User: How can a nanobody grip a surface where greasy side chains, charges and exposed strand backbone lie side by side? The target is an F-box associated domain-containing protein from Brassica.

Target sequence: MFEFSCVIENVRYYYGDKGFLWYDEKLKDWRTINGLGLLVRHCRGGSGKIEMADYSGKLLMIWDKYKQYKHHPEKKIWCALIAFEKRNNDDEVWGKVEWANIVRTVPNSCVLLRSEIQAV

Starting nanobody: QVQLQESGGGLVQAGGSLRLSCAASGRTSSIFNMAWFRQTPGKEREFVAAIRWSDGSTLYADSVKGRLTISRGNAKNTVSLQMNVLKPDDTAVYYCAAVIVGFDEFVNYWGQGTQVTVSS

Folding the sequences together gives this model.
Amino acid sequence: MFEFSCVIENVRYYYGDKGFLWYDEKLKDWRTINGLGLLVRHCRGGSGKIEMADYSGKLLMIWDKYKQYKHHPEKKIWCALIAFEKRNNDDEVWGKVEWANIVRTVPNSCVLLRSEIQAV
Amino acid sequence: QVQLQESGGGLVQAGGSLRLSCAASGRTSSIFNMAWFRQTPGKEREFVAAIRWSDGSTLYADSVKGRLTISRGNAKNTVSLQMNVLKPDDTAVYYCAAVIVGFDEFVNYWGQGTQVTVSS
């Protein structure tokens, strides 16, 4: 299982087996981020590796997704920009996918070493 | 299925302007975002601009910020790219993309592209 994290505007964010979480400093615990269920389900079917980066206060996320078609030599690289918003007196964090797209087609053997998206 | 048709490409002098249009047809009720990409021979496809369908928010690549403007067109399910102060480096095939919300995933569709050529 892969685990990925980043810090955006002094909030720690995590992606892994349980989907998206944020660290609540008041509770000293990781809490679920609402609103990203479709994105989590869409990320299935890749290597399980993702890149996460702070992009001007938003999450820039890059992942691979294989074709389920046998003998397909290539996979798709997806990118998404996610905005986070605290709600209910800072008791909840909601995510909103602002856009998502395939940004590259690469050979299946290609490994994500770092973010490869063009300047956004 | 969604079909995308670009129009408005052509030959223009440096410093000139063009307006590209892309019309989506088919199963368009769940469009999530639309975008423009461009590609020159021998190079990978490059993100240009995107617009989120629900609220019209936009995102631009740094290389085009201030010169190119994405907006929803006058016709239903249409996006436009206003291209101003064109440079020879803007010469490329411009592809329209649409992402729709499927059952458990995002689905990405591409147009066939329209050539933009900027002469000195």

Advisor: It needs shapes that fit the greasy patches and partners for the polar groups it covers. Every structure and binding effect here is computed, not measured. Numbering runs sequentially along each chain, not by an antibody scheme. Changes are always in the nanobody, and the residues they contact are the target's.

User: S57 in CDR2 has no steady contact, while F106 in CDR3 rests against target L38, L39, H42, W78 and A100. How does S57→N + F106→W look for predicted binding?

Advisor: Promising: it improves, and both changes carry forward. W106 keeps those contacts and adds target W63 and V97, while N57 grazes E98. The larger ring probably fills this hydrophobic pocket better, though neither change is tested alone.

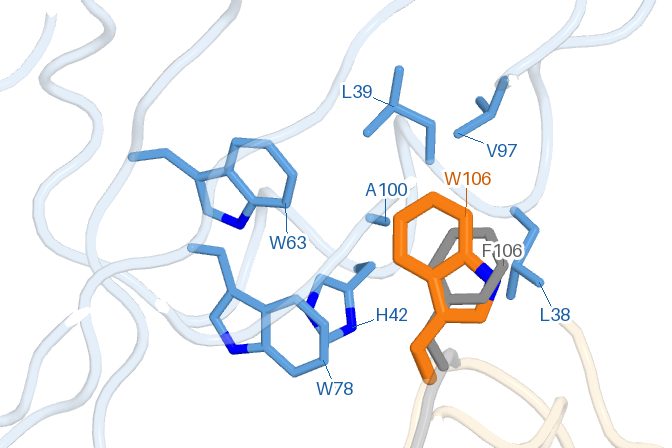
F106→W among target L38, L39, H42, W63, W78, V97 and A100, with the old side chain gray, the new orange and the target blue. Dashes in these pictures mark polar contacts in a single prediction; the text follows the consensus of the predictions, so the two can differ.

User: D55 in CDR2 forms a salt bridge with target K96, and A97 in CDR3 brushes N101. Is the predicted effect of D55→N + A97→V positive, negative or null?

Advisor: Strongly negative, with no reliable pose. Losing the acid may leave the nanobody's R52 facing target K96 with nothing to offset their repulsion, or valine may crowd the interface.

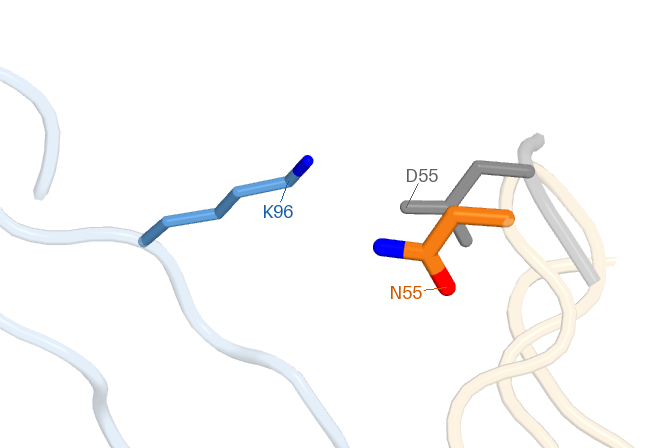
D55→N beside target K96.

User: V101 in CDR3 just reaches target L38. Is D55→Y + V101→L, also removing that salt bridge, predicted to outperform the best design so far?

Advisor: No, it falls far short, and no convincing complex forms. The same charge imbalance could be responsible, as could the added bulk.

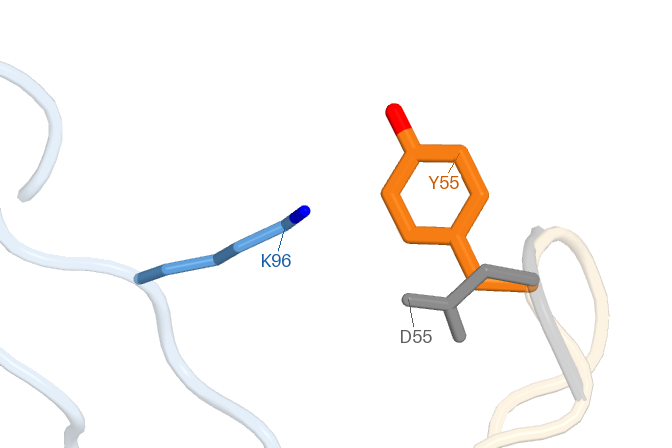
D55→Y near target K96, overlaid on the earlier design's pose.

User: N33 in CDR1 lies against target W99 and hydrogen-bonds to the A100 backbone. R52 in CDR2 contacts K96 and E98 and bonds to the V97 backbone. Would N33→D + R52→M make a stronger or weaker candidate?

Advisor: Much weaker, the predictions suggest, with no dependable pose. Neither new side chain can donate a hydrogen bond, which may leave the target's strand without partners.

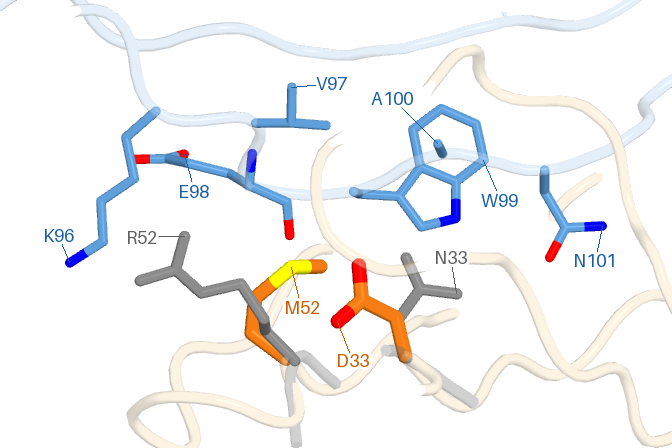
N33→D + R52→M along target K96 to N101, overlaid on the earlier design's pose.

User: R52 and D55 both sit by target K96. True or false: R52→N + D55→S would favor predicted binding.

Advisor: True, and this becomes the best design so far. N52 bonds to the target's E98 backbone, S55 skims K96, and the nanobody's N33 gains a bond to N101. The salt bridge seems dispensable once the neighboring positive charge goes too.

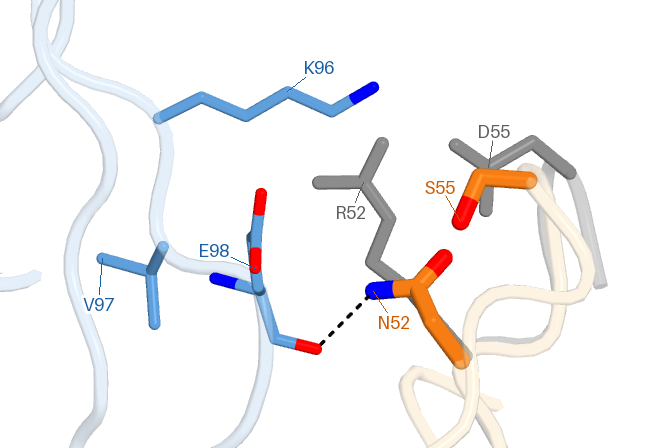
R52→N + D55→S beside target K96, V97 and E98.

User: N33 now bonds to target A100 and N101, and V99 in CDR3 sits against W78 and N101. Pick the word for predicted binding with N33→T + V99→I: stronger or weaker?

Advisor: Weaker, by a wide margin, and the pose is uncertain. Threonine may be too short for asparagine's bonds, or isoleucine too large for its space.

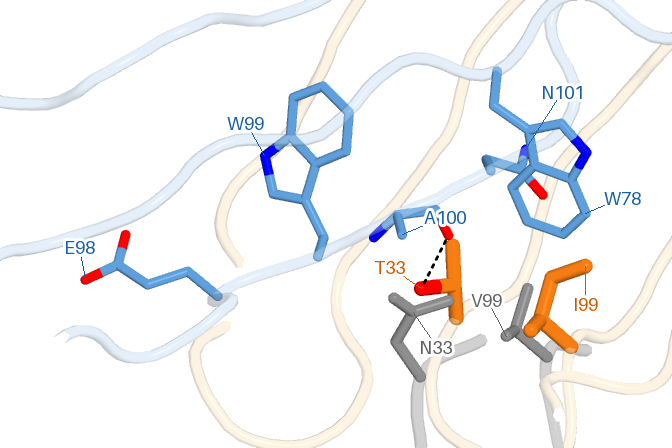
N33→T + V99→I near target W78 and E98 to N101.

User: A97 brushes target N101, while E105 in CDR3 touches H42 and pairs with K65. How does A97→N + E105→I look?

Advisor: Very poor; predicted binding deteriorates and no clear pose emerges. Isoleucine cannot form the salt bridge, and position 97 may have little spare room.

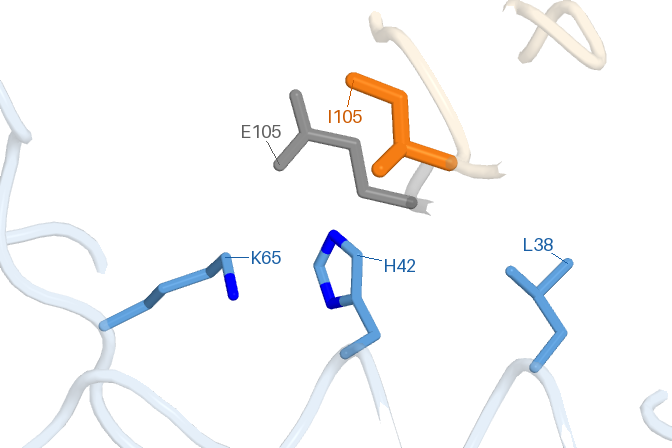
E105→I near target L38, H42 and K65.

User: V99 contacts target W78 and N101, and V107 in CDR3 grazes W78. What is the predicted effect of V99→L + V107→I?

Advisor: Negative. L99 trades target N101 for A100, I107 has no steady contact, and the nanobody's N33 loses its bond to N101. Extra bulk may nudge the loops out of register.

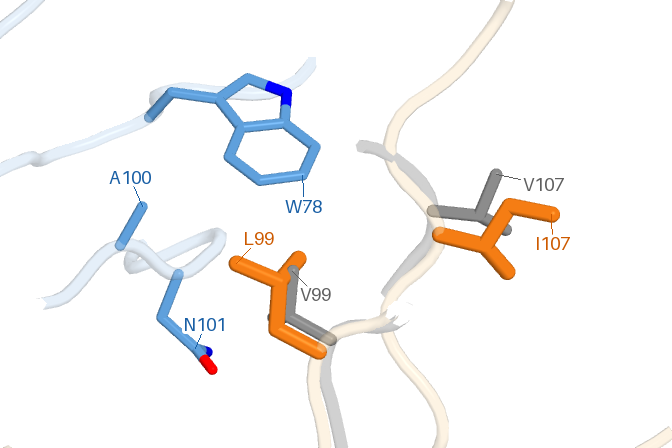
V99→L + V107→I near target W78, A100 and N101.

User: N57 and V107 only brush target E98 and W78, respectively. Is N57→Y + V107→Y expected to beat the best design so far?

Advisor: No, it underperforms. Y57 bonds to target K58 and lies against L81 and E98, but Y107 finds no steady partner. The nanobody's N33 loses N101 and its W106 loses W63, so gains at the edge may come at the center's expense.

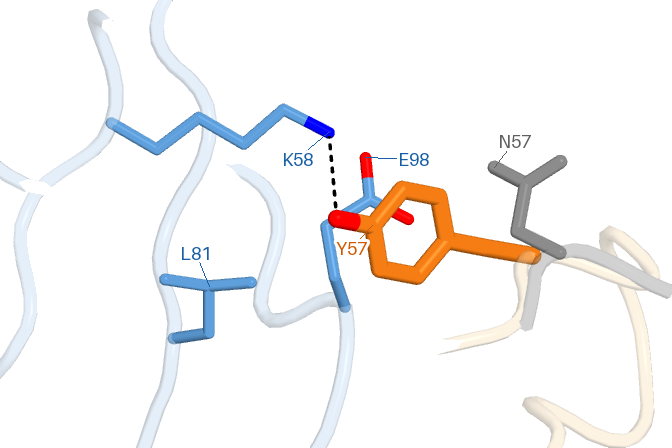
N57→Y beside target K58, L81 and E98.

User: E105 pairs with target K65. N108 in CDR3 touches W78 and bonds to N101 and the I102 backbone. Would E105→M + N108→Y be a stronger or weaker candidate?

Advisor: Far weaker in the predictions, without a credible pose. Methionine lacks the charge, and tyrosine probably cannot reproduce the compact amide's bonds.

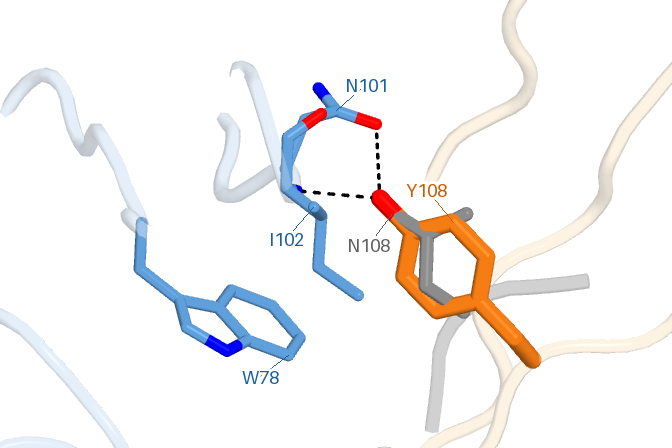
N108→Y near target W78, N101 and I102.

User: N52 bonds to the target's E98 backbone, and W106 fills the hydrophobic pocket. True or false: N52→Y + W106→I would favor predicted binding.

Advisor: False; it would sharply disfavor it, leaving no trustworthy pose. Isoleucine likely underfills the pocket, and tyrosine may not fit against the strand.

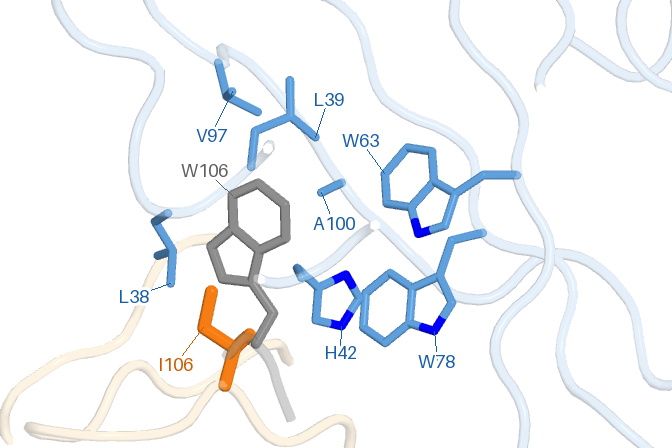
W106→I among target L38, L39, H42, W63, W78, V97 and A100, overlaid on the earlier design's pose.

User: F32 in CDR1 rests on target V97 and W99, and N33 bonds to A100 and N101. With F32→Y + N33→L, is predicted binding stronger or weaker?

Advisor: Much weaker, with no settled pose. Leucine's side chain cannot hydrogen-bond. Every replacement of N33 so far fares badly, though always alongside another change.

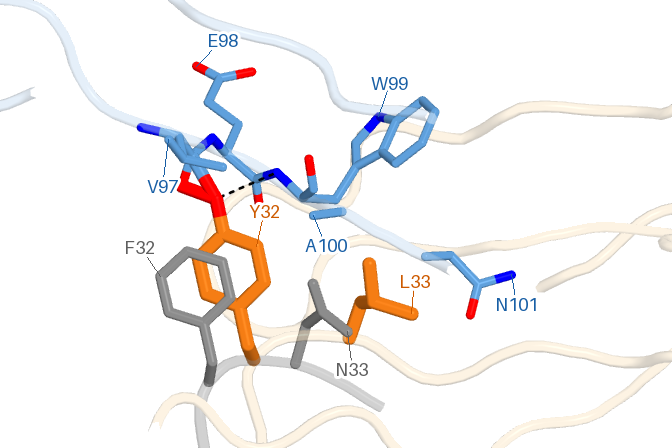
F32→Y + N33→L along target V97 to N101.

User: V101 grazes target L38, and D104 in CDR3 forms a salt bridge with R41. How does V101→F + D104→L look?

Advisor: Very poor for predicted binding, and the placement is unreliable. Target R41 loses its counter-charge, and phenylalanine may crowd the helix.

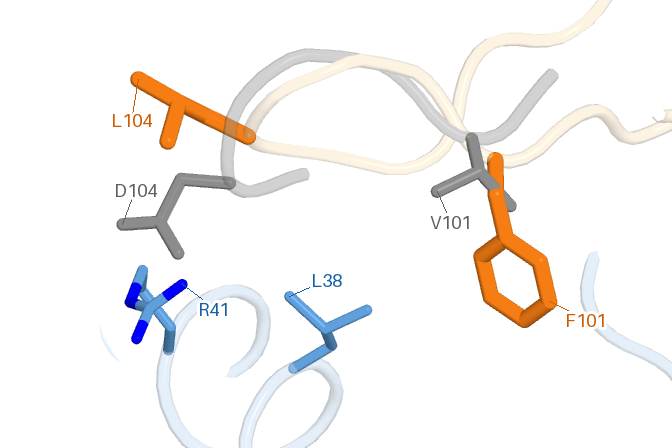
V101→F + D104→L beside target L38 and R41.

User: N52 bonds to the target's E98 backbone, and V107 brushes W78. Is the predicted effect of N52→R + V107→Y positive, negative or null?

Advisor: Strongly negative. R52 bonds to the target's V97 backbone and Y107 hardly reaches W78, while the nanobody's N33, D104 and E105 each lose a contact. Arginine returning without D55 fits the charge-imbalance idea, but V107→Y may share the blame.

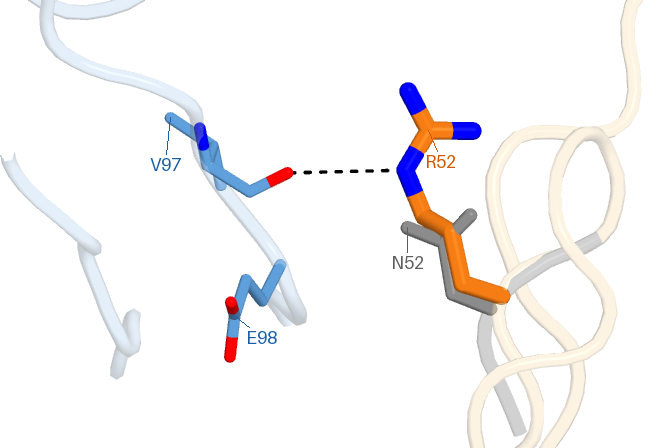
N52→R beside target V97 and E98.

User: A35 in CDR1 lightly touches target W99 and N101, and L59 in CDR2 lies against L81 and W99. Is A35→S + L59→N predicted to outperform the best design so far?

Advisor: Yes, and both changes carry forward. S35 bonds to target N101, while N59 keeps leucine's contacts and bonds to K58 and E98. The nanobody's N52 and N57 also gain bonds. Small polar groups seem to satisfy partners that hydrocarbons cannot.

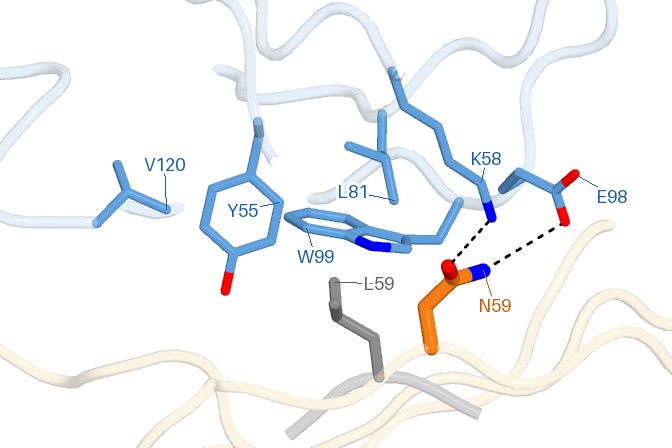
L59→N among target Y55, K58, L81, E98, W99 and V120.

User: A50 in CDR2 sits against target W99, and W106 still fills the pocket. Would A50→W + W106→M be a stronger or weaker candidate?

Advisor: Weaker, by prediction. W50 adds target L81 and E98, but M106 loses L38, L39, W63 and V97, and the nanobody's N33 and S35 lose their bonds to N101. A flexible chain probably cannot replace the broad ring.

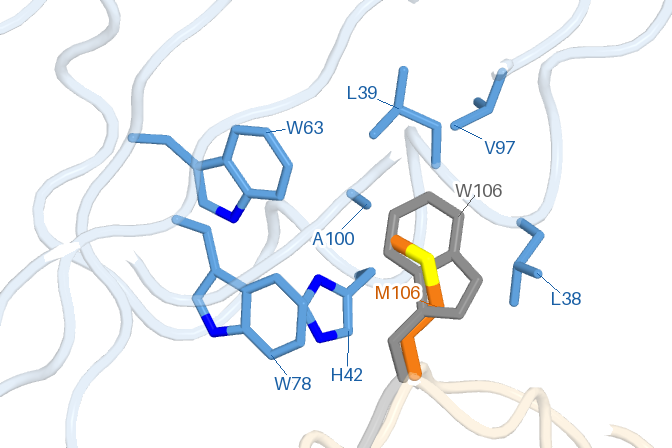
W106→M among target L38, L39, H42, W63, W78, V97 and A100.

User: Which design is best overall?

Advisor: The one combining A35→S, R52→N, D55→S, S57→N, L59→N and F106→W. It is predicted to bind far better than the start, with a confidently modelled interface.

Final nanobody: QVQLQESGGGLVQAGGSLRLSCAASGRTSSIFNMSWFRQTPGKEREFVAAINWSSGNTNYADSVKGRLTISRGNAKNTVSLQMNVLKPDDTAVYYCAAVIVGFDEWVNYWGQGTQVTVSS

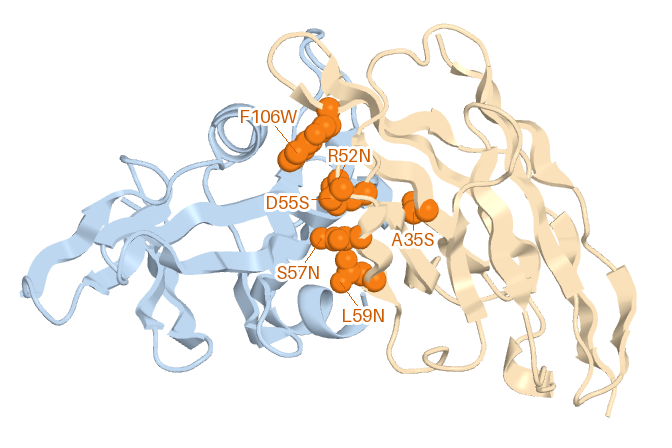
The final complex, with the target pale blue, the nanobody pale orange and changed side chains as orange spheres.

User: What does this target want from a binder?

Advisor: Since changes come in pairs, individual preferences are inferences. The predictions favor a large aromatic at nanobody position 106, in the pocket around target L39, W63 and W78. They favor compact polar side chains at 33, 35, 52, 57, 59 and 108, bonding along the target strand from V97 to I102. They also favor keeping acids at 104 and 105, facing target R41 and K65.

They disfavor added bulk at 97, 99, 101 and 107, a nonaromatic residue at 106, and an uncompensated arginine at 52 near target K96. Extra contacts at the edge do not appear to repay lost hydrogen bonds to target N101.